# Mutating a nanobody against a bacterial four helix bundle protein

The target is a four helix bundle protein from bacteria: MSENEKLDNKEFAKILEKRTRTFAVSIIKLSGKLPNTTEGKVIKNQLTKSGTSIGANYREANRARSKADFRSKIKISESEASESQYWLEIILEMKWIKLEEMKIEIEEAGELLAIFTSIGKNLN

The starting nanobody, numbered sequentially along its chain, is: EVQLVESGGGLVQAGGSLRLFCAASGFTVRGKEMAWLRQAPGKRREWVALITRQSQTYYADSVKDRFTISRDNAKNTVSLQMNSLKPEDTAIYFCARVRPLLLLLWGQGTQVTVSS

Co-folded model of the target and the binder:
């Protein structure tokens, strides 16, 4: 019997909700550094939406009524993490924010994507 | 040979402090997600603290502001500083290398007993 099968996941879920909320706040602060041009405002809006939606959808997943509903919400969080990654890559290529000022957000977006991908796979 | 060995457990009175250590061998703790877990008698193992690859820290509500997880890359250890201990903190404490929702490696644990 695997030690993972005996683990109480309630505290893990609370920790991941906190982690995704921390990311959402970090994304909001980063988005404030974007230029006030038309294209900058579009990217600001899109990144803020996707970056904050990761945790919002995960919170809903933890209140899912069925395994299928949980998996569906996890896939949304995964998609929002991937989308956030894309917007961060665009910001870097436009040189709107220096890499050293957004490295934490870039790395965490990738970690959250991997986390939600892994959760989705473990639902078999 | 890859393993984690916990130490620093013992008996302490309520309100006291204790520091747990986790020595890693066969891999480096630098850049790894590491956690402390605990299991009280008759209870399931629960998450206590997490340190991410980027050294961000997260805690269970029951230990927040009392416990601190940290990493020492030079000594290849992870530690858990436990302050303001309560009888409900009595448990076997485990250090683990983790991937979310999955324990990759864990030690045999160290007993912490908090008397009133």
């Amino acid at each position: 019997m695997s030690e993972n099968e005996k683990l109480d996941n309630k505290e893990f879920a609370k920790i991941l909700e906190k982690r995704t909320r921390t990311f959402a706040v970090s994304i909001i602060k980063l988005s404030g550094k974007l230029p006030n041009t038309t294209e900058g405002k579009v990217i600001k809006n899109q990144l803020t939406k996707s970056g904050t939606s990761i945790g919002a959808n995960y919170r809903e997943a933890n209140r899912a009524r069925s395994k299928a509903d949980f998996r569906s919400k996890i896939k949304i969080s995964e998609s929002e993490a991937s989308e956030s990654q894309y917007w961060l890559e665009i910001i870097l290529e436009m040189k709107w924010i220096k890499l050293e000022e957004m490295k934490i957000e870039i790395e965490e977006a990738g970690e959250l994507l991997a986390i939600f991908t892994s959760i989705g796979k473990n639902l078999n | 040979e890859v393993q984690l060995v916990e130490s620093g457990g013992g008996l302490v009175q309520a309100g006291g402090s204790l520091r747990l250590f986790c020595a890693a061998s066969g891999f480096t703790v630098r850049g790894k997600e590491m956690a402390w877990l605990r299991q009280a008698p008759g209870k399931r193992r629960e998450w206590v603290a997490l340190i991410t690859r980027q050294s961000q820290t997260y805690y269970a509500d029951s230990v927040k502001d009392r416990f601190t997880i940290s990493r020492d890359n030079a000594k290849n250890t992870v530690s858990l500083q436990m302050n303001s201990l309560k009888p409900e903190d009595t448990a076997i404490y485990f250090c683990a290398r983790v991937r979310p929702l999955l324990l990759l490696l864990w030690g045999q644990g160290t007993q912490v007993t908090v008397s009133s």

All structures and binding outcomes here are computed predictions, not measurements.

## CDR1 and the target's R19

The first mutation is E33L in CDR1, where the binder's glutamate forms a salt bridge with target R19 but also lies near the like-charged target E111. With this mutation, binding is expected to fall far below that of the starting sequence, our working design. The mutant has no reliable docked position. Presumably the salt bridge is worth more than relief from the repulsion.

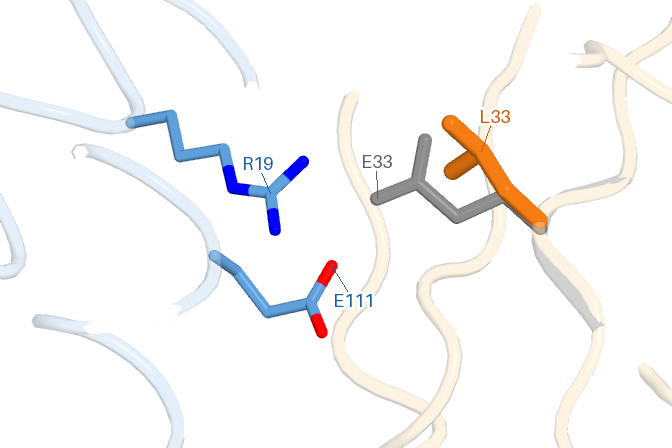
E33L overlaid on the earlier pose, with the old side chain gray, the new one orange and target R19 and E111 blue. Here and below, any dashes link polar atoms that lie close in one sampled model; the discussion ignores those that don't recur across predictions.

## CDR2 and CDR3 along the helices

Next come Y58R, P100L and L101F together. In CDR2, Y58 lies against target I15, K18 and R19; in CDR3, P100 touches target F12 and I115, and L101 touches target F12 and I119. The modelled complex appears far less stable than with the working design. It gives no dependable contacts, and we cannot apportion the blame.

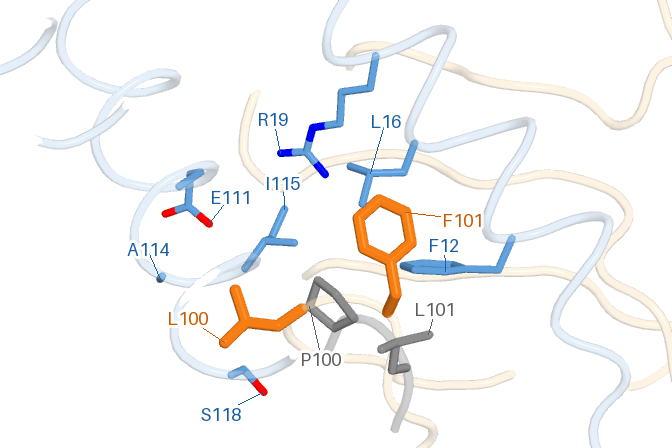
P100L and L101F overlaid on the earlier pose, near target F12, A114, I115 and S118.

Another mutant combines Q54A, Y58M and R99H, replacing that same tyrosine, a CDR2 glutamine resting on target E107, and a CDR3 arginine with no steady partner. The binder's hold is predicted to loosen. Its placement becomes uncertain, and losing the aromatic ring is only one possible cause.

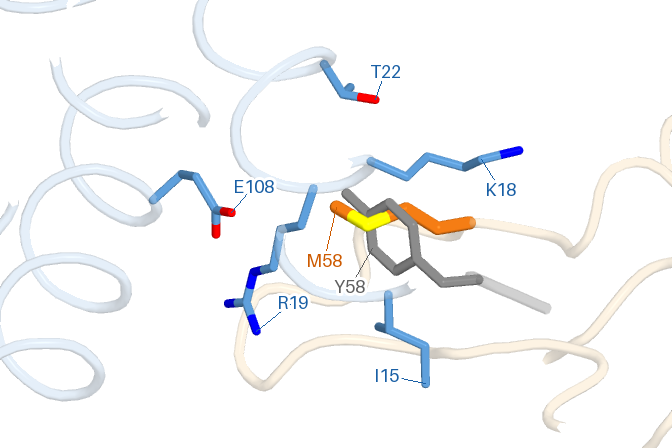
Y58M with target I15, K18, R19 and T22.

R53H changes a CDR2 arginine that leans on target E111 and forms a salt bridge with it. One would expect this mutant to bind about as tightly as the working design. Histidine still touches E111 without the bridge, while binder R44 gains hydrogen bonds to the backbone of target K6 and L7, and binder Q54 bonds to target E107. These gains may offset the loss. The working design keeps R53.

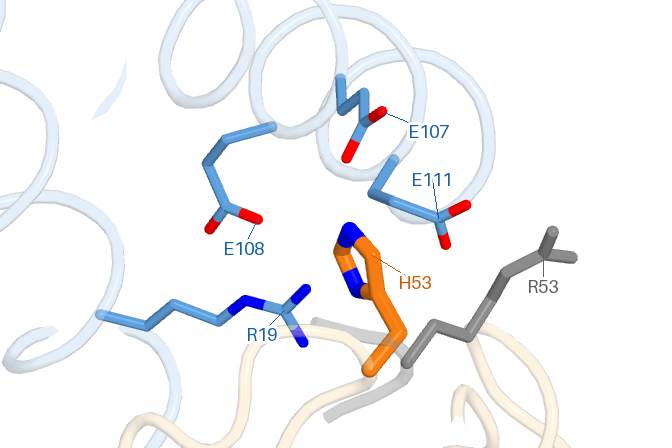
R53H with target R19, E107, E108 and E111.

Now P100L comes alone, replacing the proline that sits on target F12 and I115. With it, predicted binding increases, and the mutant becomes the working design. Leucine covers target A114 and I115, binder W47 reaches target I15, and binder R99 forms a salt bridge with target E111. In exchange, binder R45, Y58 and L101 lose their contacts with target E3, I15 and I119, respectively. Removing proline's backbone constraint may let CDR3 settle better against the helix.

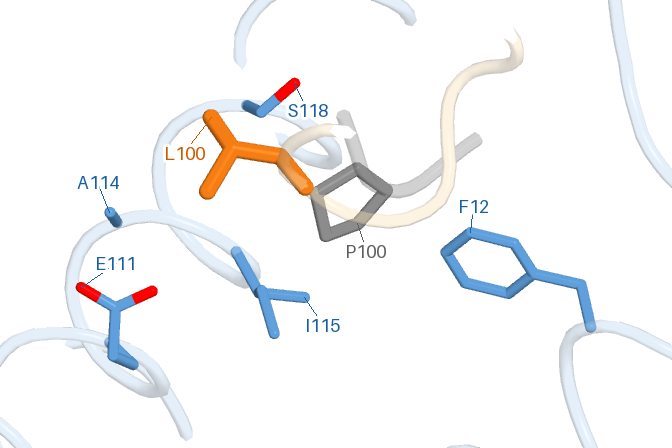
P100L with target F12, E111, A114, I115 and S118.

On that background come L50Q, L100I and L103N. L50 in CDR2 only grazes target I15 and R19, L100 rests on target A114 and I115, and L103 in CDR3 just brushes target E5. Carrying all three, the computed complex looks much less stable and has no trustworthy arrangement. Making two leucines polar could be costly, as could branching near the backbone at position 100, but these effects are not separated.

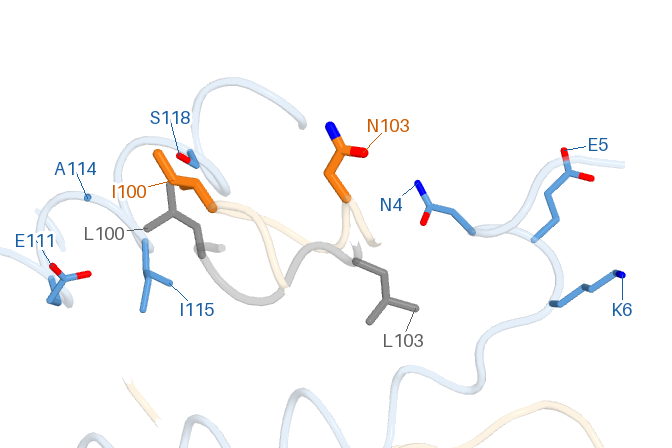
L100I and L103N with target residues including N4, E5, A114 and I115.

L101D puts a charge where the binder's leucine meets target F12 and I15. With aspartate there, the predicted hold loosens. D101 still touches F12, makes a backbone-to-backbone hydrogen bond with target L7 and bonds to target N122. In this version of the loop, those bonds apparently do not repay the lost hydrophobic surface, so the working design is unchanged.

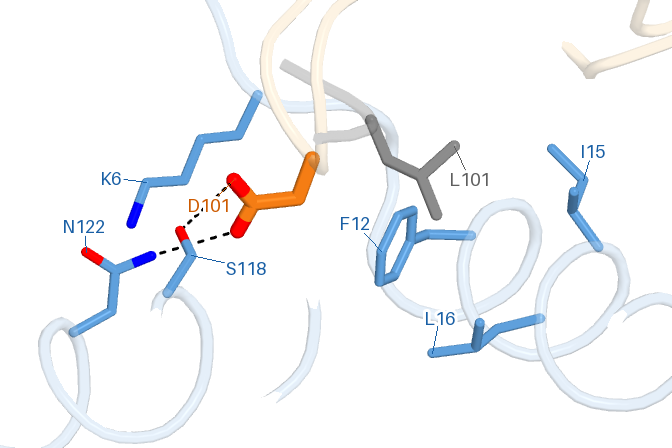
L101D with target F12, I15, S118 and N122.

Y58F removes the hydroxyl from the CDR2 ring, which at this point lies on target K18 and R19. One would expect tighter binding than with the working design, and the mutation is kept. Phenylalanine retains both contacts and adds target T22. Elsewhere, binder L101 gains target I115 and binder W47 leaves target L7. Lysine and arginine have long aliphatic stems, and the less polar ring probably sits more comfortably along them.

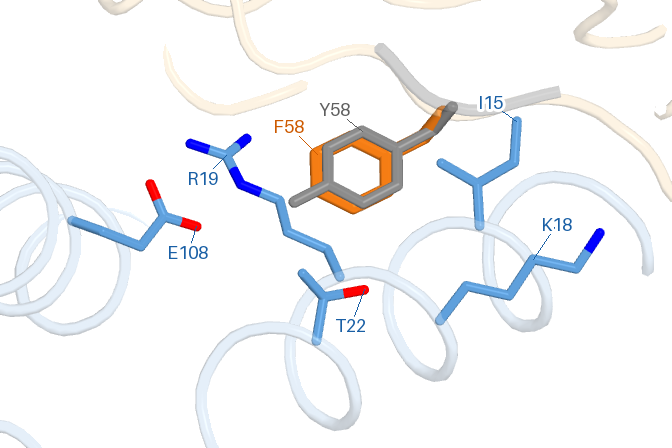
Y58F with target I15, K18, R19 and T22.

## CDR3 between the two ends of the target chain

L104M alters a CDR3 residue with no lasting target contact. Binding is expected to stay about level with the working design. Methionine finds no steady partner either, which likely explains the indifference, and leucine stays.

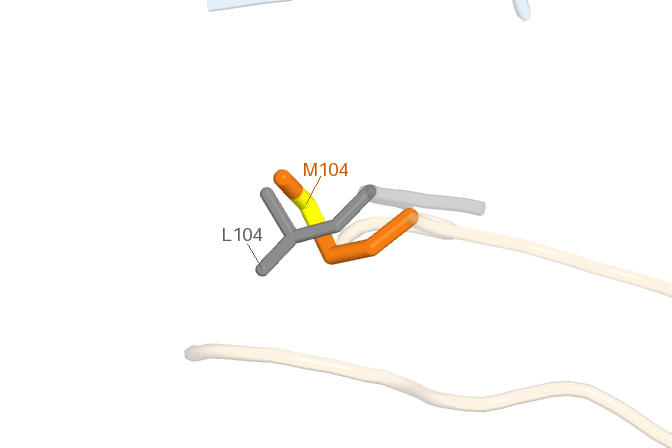
L104M, with no target residue near enough to draw.

L100D, L101D and L102R change three consecutive CDR3 leucines. Beforehand, L100 touches target A114, I115 and S118, L101 touches target F12, L16 and I115, and L102 only skims target N4 and N122. The predicted complex appears more stable, and all three mutations enter the working design.

D100 keeps the leucine's partners. D101 lies against target F12 and I119 and hydrogen bonds to target S118 and N122, while R102 also bonds to N122. In CDR2, L50 gains contact with target I15, R53 with target E111, and Q54 bonds to target E107. Binder W47 loses I15, and binder R99 loses its bridge to E111. The loop seems to profit from a polar network around S118 and N122. Since L101D alone fares worse on an earlier background, context evidently matters, and no single mutation can take the credit.

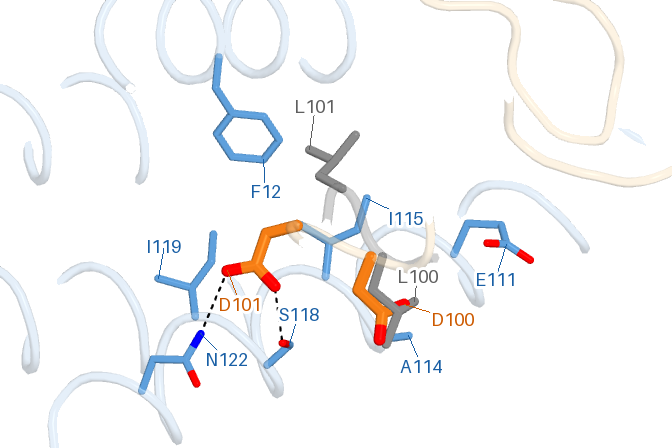
L100D and L101D with target F12, A114, I115, S118, I119 and N122.

L103V shortens the binder leucine that now rests on target L7. With valine present, the hold is predicted to loosen greatly. V103 still touches L7 and makes backbone hydrogen bonds with target N4 and E5. However, framework R45 loses both its L7 contact and its backbone bond to target D8, and binder D100 leaves target A114. The shorter, beta-branched side chain may rearrange the target's N-terminal segment at the framework's expense.

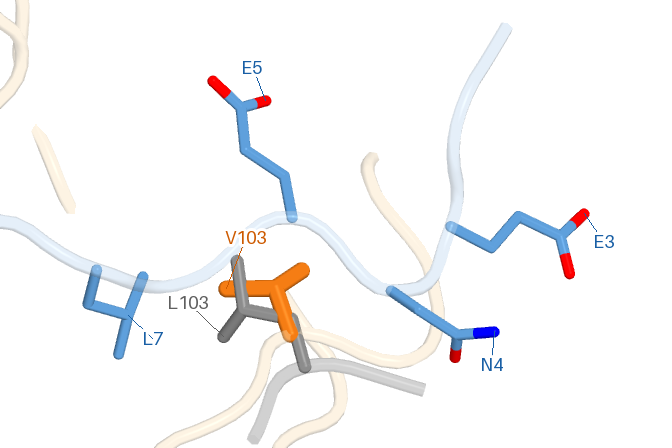
L103V with target E3, N4, E5 and L7.

L103R instead gives that same neighbour of target L7 a long, charged side chain. One would expect it to bind more weakly than the working design. Arginine lies against target K6, bringing two positive charges together, and binder D100 comes away from target A114, I115 and S118. Repulsion and the missing leucine contact plausibly displace the loop.

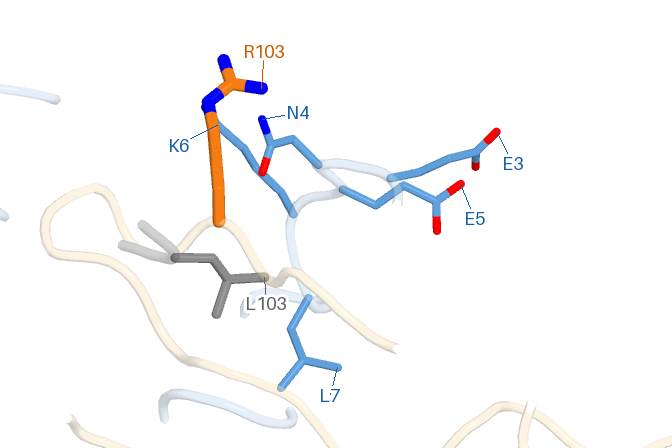
L103R with target E3, N4, E5, K6 and L7.

E33M, L103R and L104M together replace the salt bridge partner of target R19, the leucine on target L7 and a leucine without steady contacts. Binding is expected to drop sharply, and no convincing docking emerges. This agrees with the separate losses at positions 33 and 103, although E33M itself is not isolated.

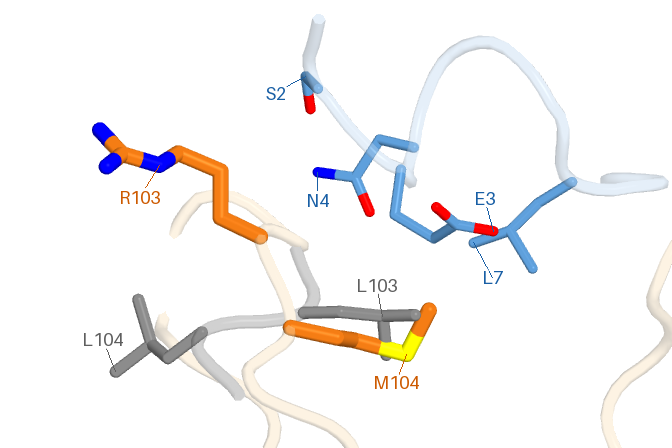
L103R and L104M overlaid on the earlier pose, near target S2, E3, N4 and L7.

## Around target I15 and the flank of CDR3

L50E introduces an acid where the binder's CDR2 leucine contacts target I15. The modelled complex appears far less stable than with the working design. E50 keeps I15 and even forms a salt bridge with target R19, but binder Q54 loses its hydrogen bond to target E107 and binder A60 its contact with target E11. Partly burying a carboxylate may cost more than the bridge returns, particularly as binder E33 already pairs with R19.

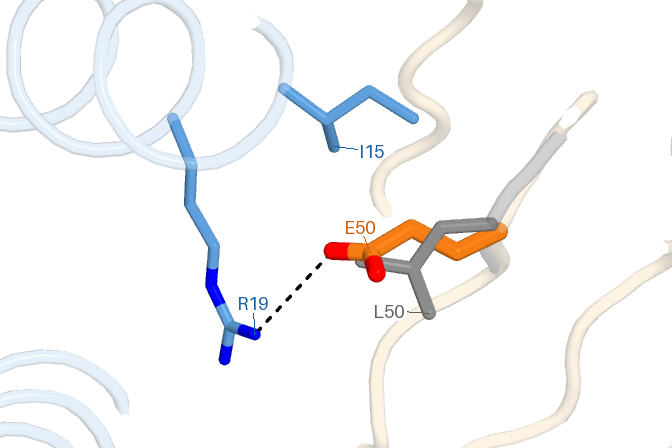
L50E with target I15 and R19.

L104M returns, now in the loop containing D100, D101 and R102, where L104 still lacks a steady partner. The predicted hold is about the same, and the mutation is not kept. Methionine again makes no lasting contact. Binder W47 gains target I15 while binder A60 loses target E11, apparently an even trade.

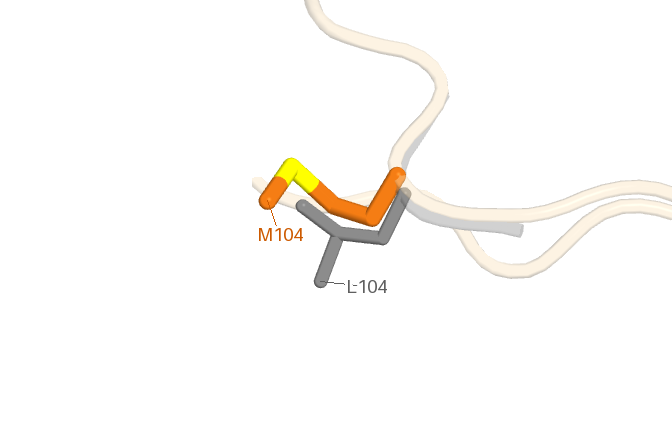
L104M, with no target residue within drawing distance.

F58S removes the CDR2 ring that by now spans target I15, K18, R19 and T22. One would expect far weaker binding than with the working design. The binder can no longer be placed with confidence, most likely because serine is too small to cover that stretch of helix.

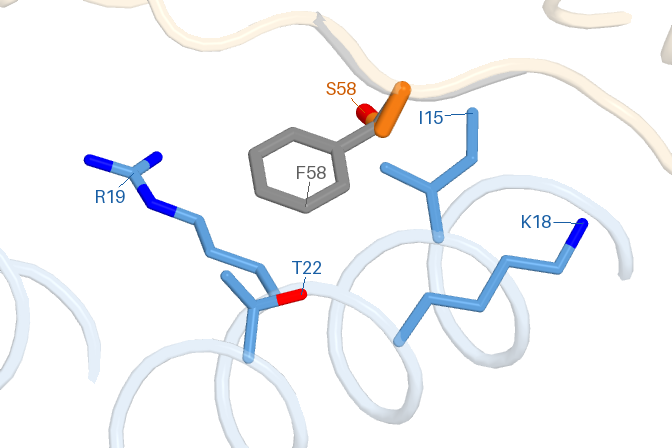
F58S overlaid on the earlier pose, with target I15, K18, R19 and T22.

## The interface as a whole

The best design carries Y58F, P100D, L101D and L102R: EVQLVESGGGLVQAGGSLRLFCAASGFTVRGKEMAWLRQAPGKRREWVALITRQSQTFYADSVKDRFTISRDNAKNTVSLQMNSLKPEDTAIYFCARVRDDRLLLWGQGTQVTVSS

It is predicted to bind far better than the starting nanobody, though confidence in its modelled interface is only moderate.

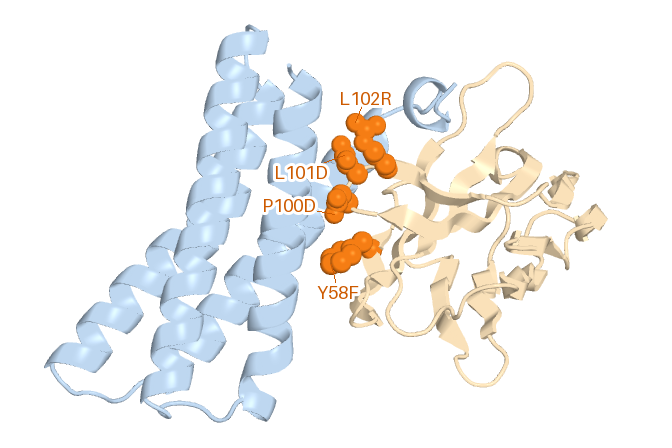
The final complex, with the target pale blue, the binder pale orange and side chains that differ from the start as orange spheres.

Along the target helix bearing I15, K18, R19 and T22, the predictions favor an aromatic ring at binder position 58, with phenylalanine ahead of tyrosine. They also favor glutamate at 33 to pair with target R19 and leucine at 50 against target I15. At the target's N-terminal segment, they prefer binder L103 on target L7, alongside the framework contacts of R45 and W47, which no mutant tests directly.

Against target A114 to N122, leucine is favored over proline at binder position 100, and D100, D101 and R102 do better still as a set. Histidine at 53 and methionine at 104 make little difference. The predictions argue against a hydrophobic residue at 33, an acid at 50, a small polar residue at 58, valine or arginine at 103, and a lone aspartate at 101 among leucines.